# Designing a minibinder for a sulfur transfer protein

Our target is a sulfur transfer protein involved in thiamine biosynthesis, from Thermodesulfobacteriota.

Here is its sequence: MPIDLRCFATLAPLMPANAGAFPIAPGETALELVRRLDIPLEEIKLVFVNGAAASLDTVLADGDRVGIFPPVGGG

And here is our starting minibinder: SAFVAAMSPAAKRRLWRRLLRMMGVKVNQLAAVVKKAGGPSSASRSSSSTERAVKRLLDDIERISDAMEVVRKS

The two are predicted to dock like this:
């Protein structure tokens, strides 16, 4: 049940090699996904699913486009 | 890209810092648009202009992120 996963900016190096077809379990939430990726929650500003902001308790579905954005403050 | 690969290390560091600053601005703007869209009912009545703003910001973020990866890998 794959998703299209994109991690932006400073998170991009953390993307798995199979991010474009990343397997998820049935009923897996965005929080569970982020935990499997070993991304600390303090490194996440926004999560987007299919072009819309999503909470961490959002349940992911097959074919979802998921974007993870860091809190890149100031320069 | 051949242009970035030819840059001096100092120039690459300056470009990276500029890209990171630009990314911060865009992510903060996206967060603000999302917060405003989830607020009072007037924001939801202009959802098509909000949707276009979000799409533009996402496109900008993608371009900046791609550029950051080119610099990092160069």

Plausible as they may look, all the structures and binding effects here are computed, not measured.

## The contacts around the target's F69 and R6

Our first design changes the binder's V to L at position 27, in helix 2, and E to D at position 62, in helix 3. V27 rests against the target's K45, and E62 forms a salt bridge with target R6. So, this variant versus the template, meaning our best design so far: it is predicted to bind more weakly, and we drop it. L27 now meets target F69 and P70, D62 keeps the bridge, and binder A31 loses target L46. We can't tell from this which mutation is responsible.

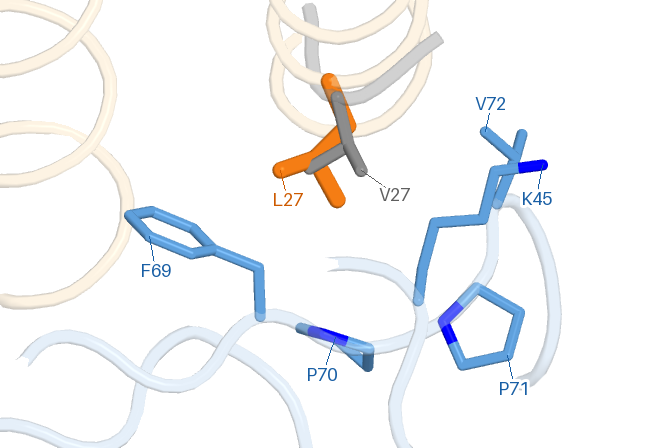
V to L at position 27, with the old side chain gray, the new one orange, and target K45, F69, P70, P71 and V72 blue. Here and below, any dashes link polar atoms that lie close in one sampled model; the description keeps to bonds found in a majority of the models.

Next, L to W at position 30 and S to T at position 65. L30, in helix 2, lies against target L46, F48 and F69. S65, in helix 3, touches target F8 and hydrogen-bonds to the backbone of target A9. Predicted binding deteriorates sharply versus the template, and no reliable pose emerges. Tryptophan may be too bulky, or threonine's extra methyl may crowd the hydrogen bond.

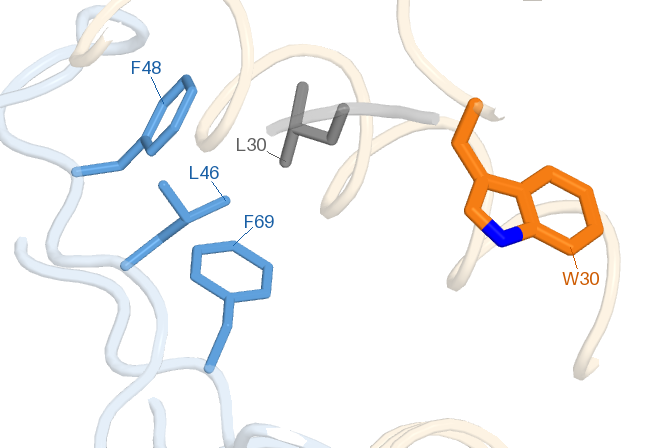
L to W at position 30, laid onto the template's pose beside target L46, F48 and F69.

Now take N to D at position 28, D to Q at position 66, and M to F at position 68. N28, in helix 2, grazes target K45; in helix 3, D66 pairs with target R6 and M68 contacts target A9. With these in place, modelled binding is far weaker than for the template. The pose is too uncertain to tell us why.

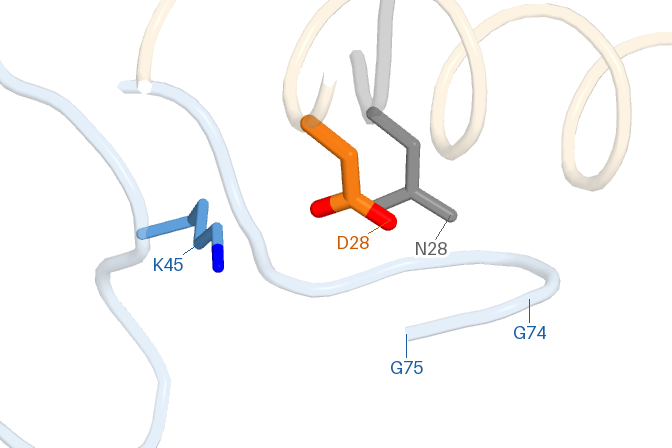
N to D at position 28, with target K45, G74 and G75.

What about L to W at position 30 with E to Y at position 62? We are replacing the leucine on target L46, F48 and F69, and a salt bridge partner of target R6. For predicted binding, the pair is highly detrimental, and the binder can't be placed with confidence. Both designs containing W30 fare badly, which suggests crowding, though neither tests it alone.

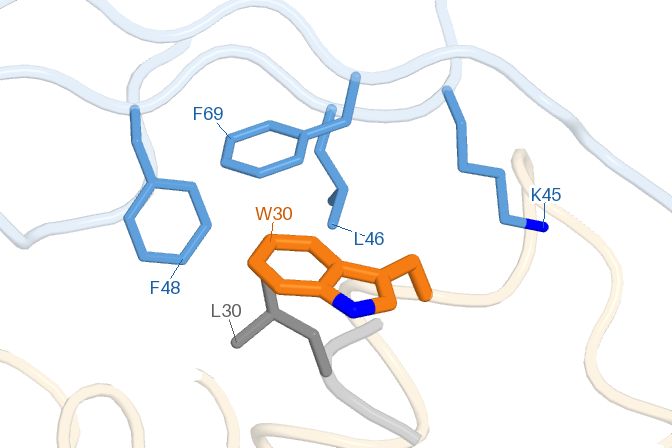
L to W at position 30, overlaid on the template's pose with target K45, L46, F48 and F69.

Here we combine V to L at position 27 with S to P at position 42. V27 touches target K45, while S42, in the binder's loop, has no lasting contact. So, this variant versus the template: it is predicted to bind tighter, and it becomes our template. L27 again reaches target F69 and P70, and target L46 trades binder A31 for V34. P42 makes no steady contact, but proline may stiffen the loop. Notice that L27 also appeared in a weaker design, so its companion mutation seems to matter.

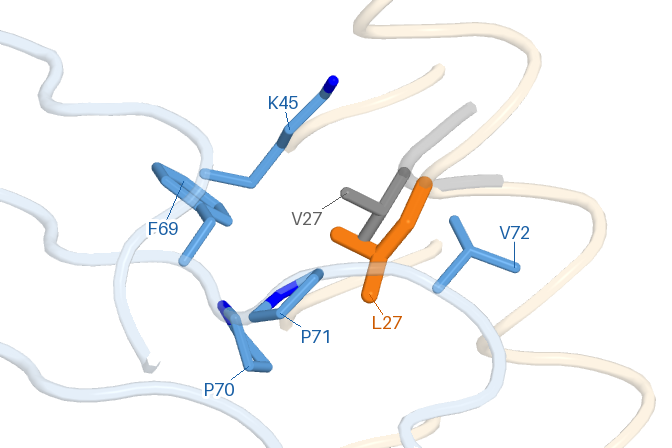
V to L at position 27, among target K45, F69, P70, P71 and V72.

In helix 3, we try L to E at position 58 and E to L at position 62. L58 sits on target F48 and F69; E62 bridges to target R6 and, in this template, touches target F8. Computed binding deteriorates badly, leaving no trustworthy pose. A likely cost is burying a charge against aromatic rings, which can't replace the water it gives up.

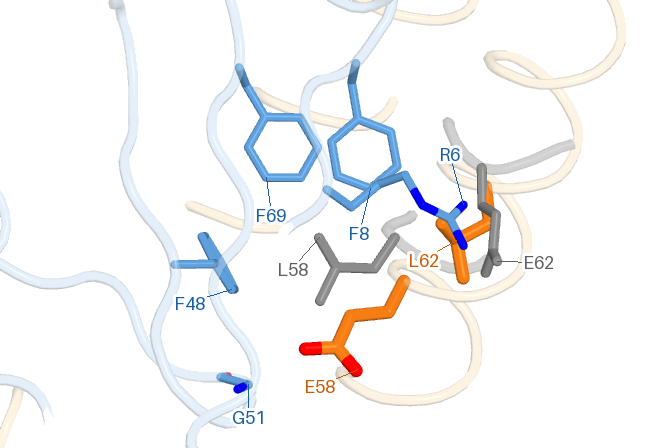
L to E at position 58 and E to L at position 62, with target R6, F8, F48 and F69.

Then comes L to E at position 30, with E to M at position 69. L30 covers target L46, F48 and F69, and the binder's E69, in helix 3, leans on target A12. With these mutations, binding is expected to be much weaker than for the template. We have no dependable structure, but a charge facing that hydrophobic patch is again a reasonable suspect.

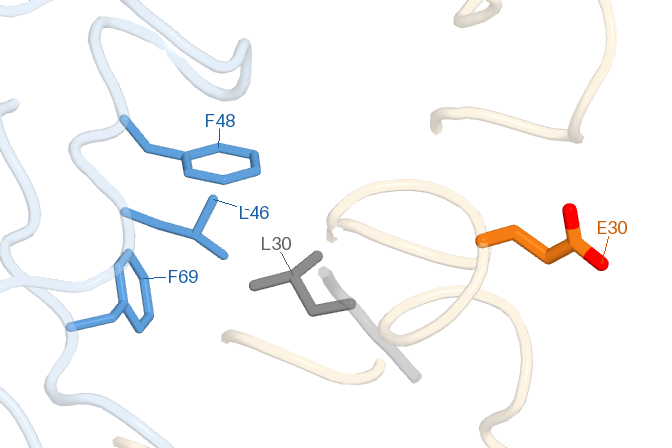
L to E at position 30, laid onto the template's pose near target L46, F48 and F69.

## The target's loops and the side chains facing R6

Consider a single mutation in helix 2, M to Y at position 23, where the methionine contacts target A9. For predicted binding, it is beneficial, and we carry it forward. Y23 keeps that contact, adds packing against target P70, and hydrogen-bonds to that proline's backbone. Its neighbours adjust: binder L27 moves from target F69 and P70 to K45 and P71, and binder L30 loses target F69. The gain probably comes from tyrosine offering a ring for packing and a hydroxyl for the backbone carbonyl.

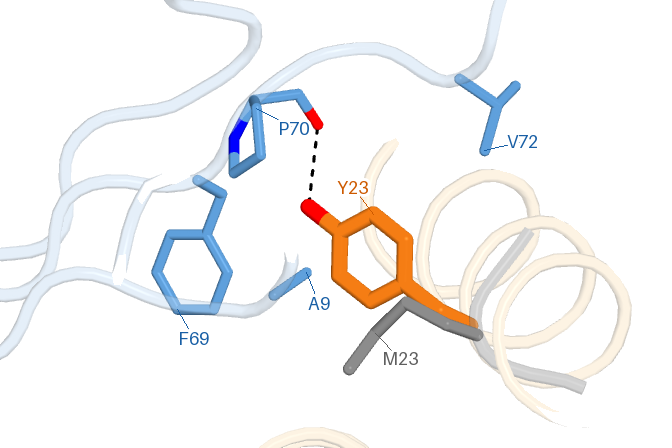
M to Y at position 23, with target A9, F69, P70 and V72.

Over in the binder's loop, we make S to Q at position 41. S41 shares a backbone-to-backbone hydrogen bond with target A53. So, this variant versus the template: they are predicted to bind about equally, and we keep serine. Q41 makes the same bond, which presumably depends little on the side chain.

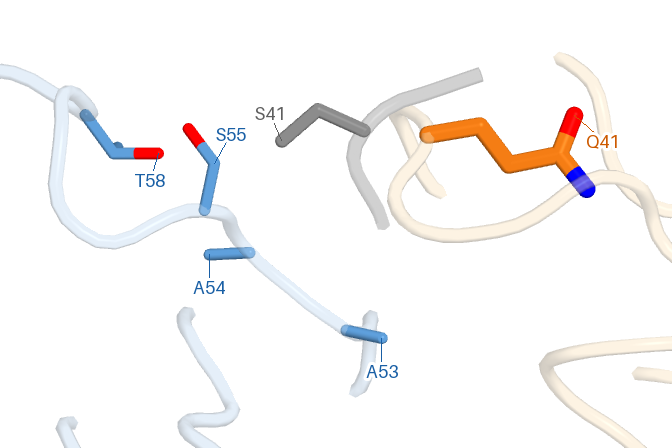
S to Q at position 41, beside target A53, A54, S55 and T58.

Now D to Q at position 66 on its own, replacing an aspartate that forms a salt bridge with target R6. Modelled binding holds steady, and the template stays. Q66 has no stable contact, so this bridge seems dispensable, at least while binder E62 remains. That also points suspicion at the other mutations in the earlier design containing Q66.

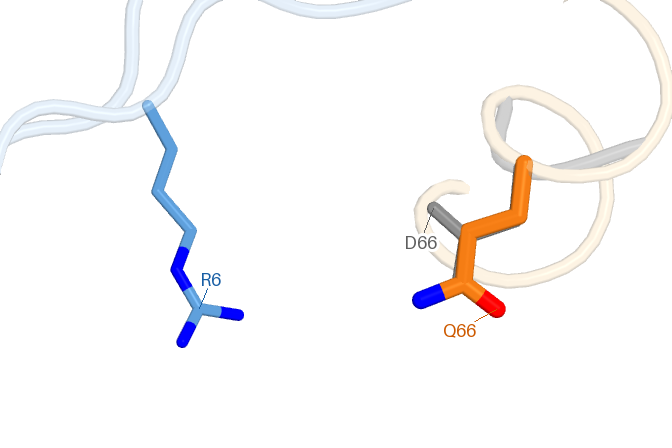
D to Q at position 66, with target R6.

Let's change Y to Q at position 23, E to R at position 62, and D to E at position 66. Y23 holds target A9 and P70, and both acids pair with target R6. With these in place, predicted binding is far weaker than for the template, and no pose is convincing. Losing the ring could hurt, as could setting one arginine against another.

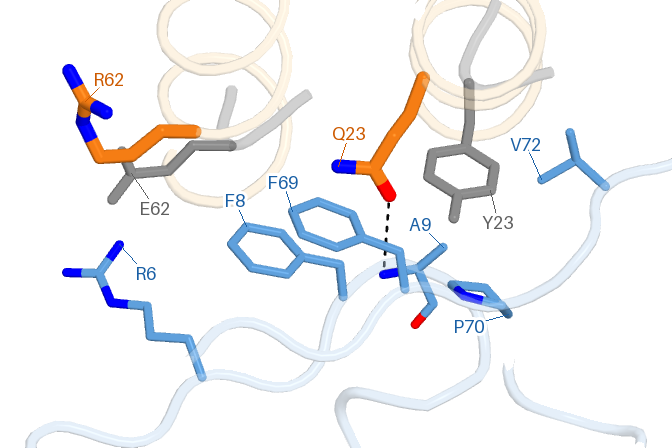
Y to Q at position 23 and E to R at position 62, with target R6, F8, A9 and P70.

The next design has L to Y at position 27, E to W at position 62, and S to M at position 65. L27 touches target K45 and P71, E62 bridges to target R6, and S65 engages target F8 and the A9 backbone. For computed binding, the combination is strongly detrimental.

The whole binder shifts. Y27 lands on target F8, A9 and F69, and M65 on target R6 and F8. W62 hydrogen-bonds to target D4 and spreads across the target's R6, F8, R65 and V66. Meanwhile, binder Y23 loses its grip, and the hydrogen bond from binder position 65 is gone. The larger side chains appear to gain their contacts at the expense of a better fit.

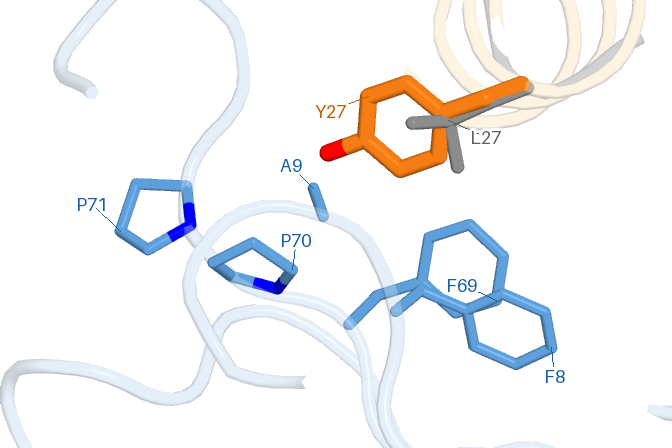
L to Y at position 27, with the old binder laid onto the new pose near target F8, A9, F69, P70 and P71.

What if we make only E to S at position 62, replacing the glutamate paired with target R6? This variant versus the template: predicted binding is about the same, so we keep glutamate. S62 just brushes target R6 and F8. Apparently either acid can go individually, though we haven't tested removing both.

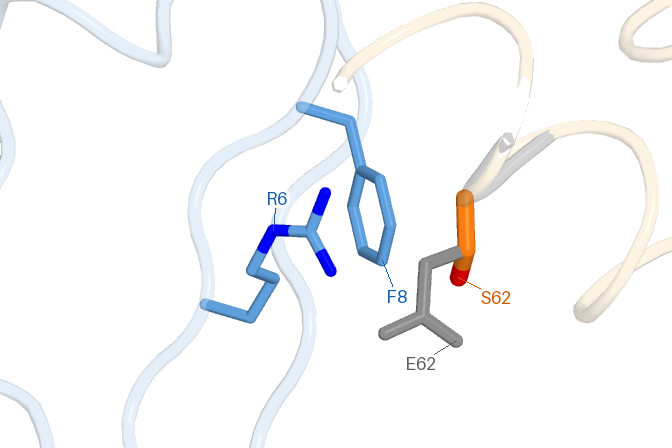
E to S at position 62, with target R6 and F8.

Back in helix 2, we try Y to F at position 23 and L to E at position 27. Y23 contacts target A9 and P70, including the backbone hydrogen bond, and L27 contacts target K45 and P71. Predicted binding deteriorates steeply versus the template, with no reliable pose. Phenylalanine lacks the hydroxyl, and glutamate may suit this largely nonpolar spot poorly despite the nearby lysine. We can't separate those effects.

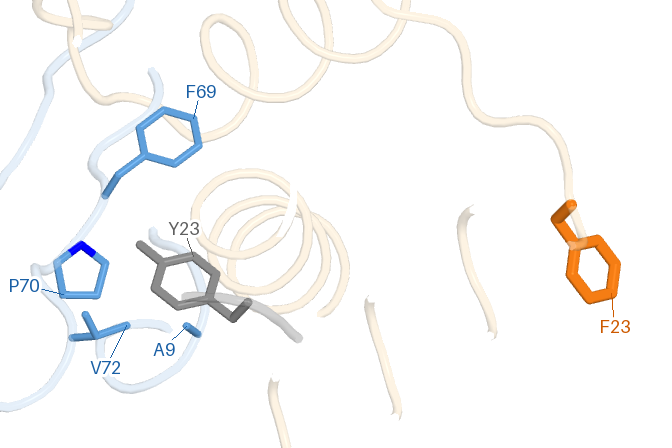
Y to F at position 23, overlaid on the template's pose with target A9, F69, P70 and V72.

## The target's F48 and the edges of the interface

In helix 3, take L to Y at position 58 and M to F at position 68. L58 rests on target F48 and F69, and M68 on target A9. With these in place, modelled binding is weaker than for the template. Yet those contacts persist, Y58 adds target F8, and binder L27 and L30 regain target F69. The contacts don't explain the loss.

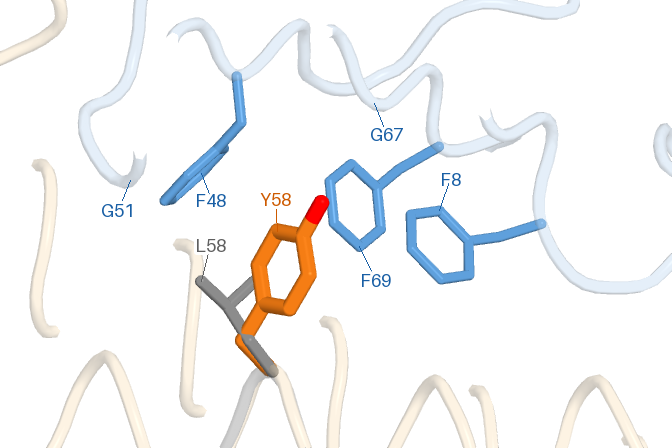
L to Y at position 58, with target F8, F48, G51, G67 and F69.

Now S to L at position 46, E to K at position 51, and V to I at position 54. Neither the binder's loop residue S46 nor its helix 3 residue E51 steadily touches the target; V54, also in helix 3, sits against target F48. For predicted binding, the set is beneficial, and it becomes the template. I54 stays on that ring, the binder's new L46 skims target A52, and K51 makes no lasting contact. Isoleucine may fill the space better, but any of these mutations could contribute.

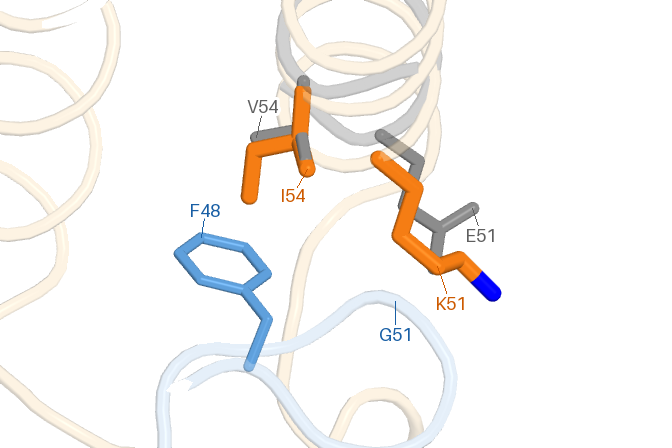
V to I at position 54 and E to K at position 51, with target F48 and G51.

Along helix 2, we make L to H at position 20, Y to V at position 23, and L to G at position 27. L20 only grazes target T10, Y23 holds target A9 and P70, and L27 meets target K45 and P71. So, this variant versus the template: it is predicted to bind far more weakly. H20 still grazes target T10, V23 keeps only target A9, and G27 scarcely reaches target F69 and V72. Binder L58 also loses target F69. New contacts from binder W16 and E69, to target T10 and P13 respectively, apparently can't repay the lost packing and hydrogen bond. Glycine may loosen the helix too.

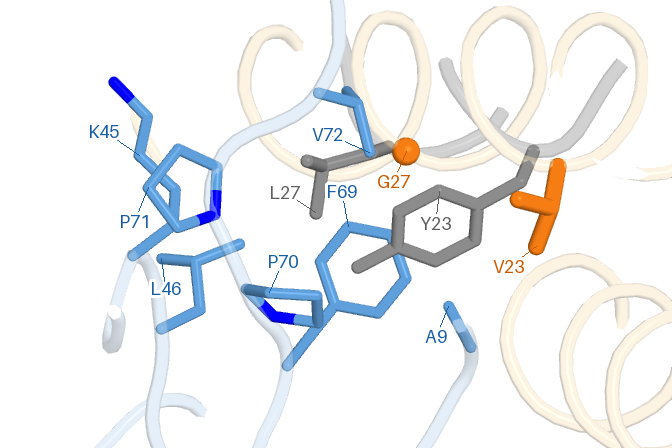
Y to V at position 23 and L to G at position 27, with target A9, K45, F69, P70, P71 and V72.

In the binder's loop, we try P to S at position 40, where the proline lies against target A54 and S55. Computed binding holds steady, and the template is unchanged. S40 still touches target A54 and now hydrogen-bonds to the backbone of target S55, perhaps an even trade for the lost packing.

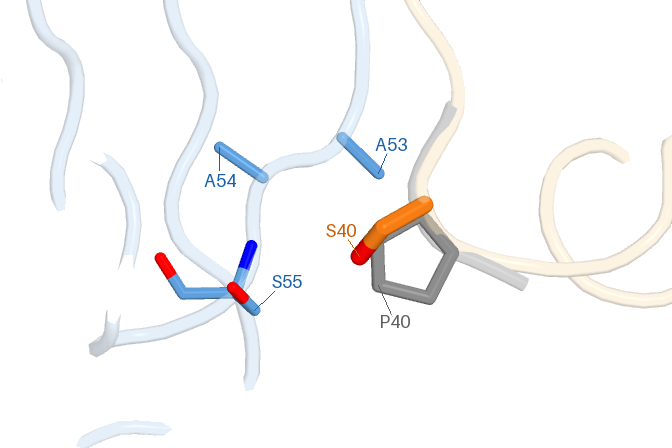
P to S at position 40, beside target A53, A54 and S55.

## The interface as a whole

Here is our best design overall: SAFVAAMSPAAKRRLWRRLLRMYGVKLNQLAAVVKKAGGPSPASRLSSSTKRAIKRLLDDIERISDAMEVVRKS

It carries Y23, L27, P42, L46, K51 and I54. It is predicted to bind far better than the starting design, and its interface is modelled with confidence.

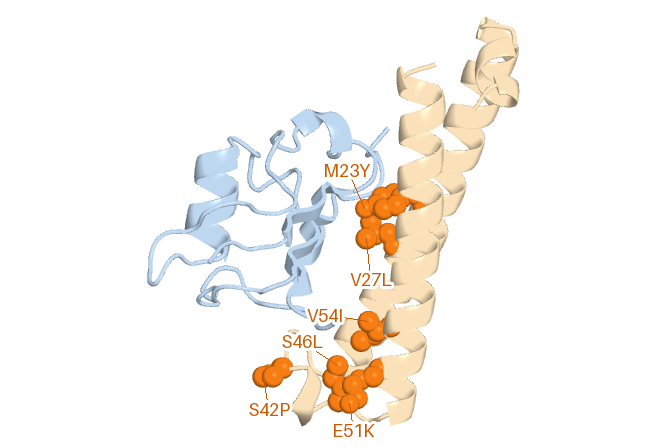
The final complex, with the target pale blue, the binder pale orange, and side chains that differ from the start as orange spheres.

So what does this target want? The predictions favor a hydrophobic face of moderately sized side chains, with binder L30, V34, I54, L58 and I61 covering the target's F8, L46, F48 and F69. Beside it, they favor tyrosine at binder position 23, our only gain isolated to one mutation, packing on target P70 and bonding to its backbone. Leucine fits at binder position 27, in company with proline at 42. A small serine at binder position 65 bonds to the backbone of target A9, although we never change it alone.

There is more freedom at binder positions 40 and 41, and either acid facing target R6 can give way to a neutral polar residue at little predicted cost. The predictions steer us away from designs that put charges at binder positions 27, 30 or 58, crowd those positions with large aromatic rings, or strip down the side chains at 23 and 27.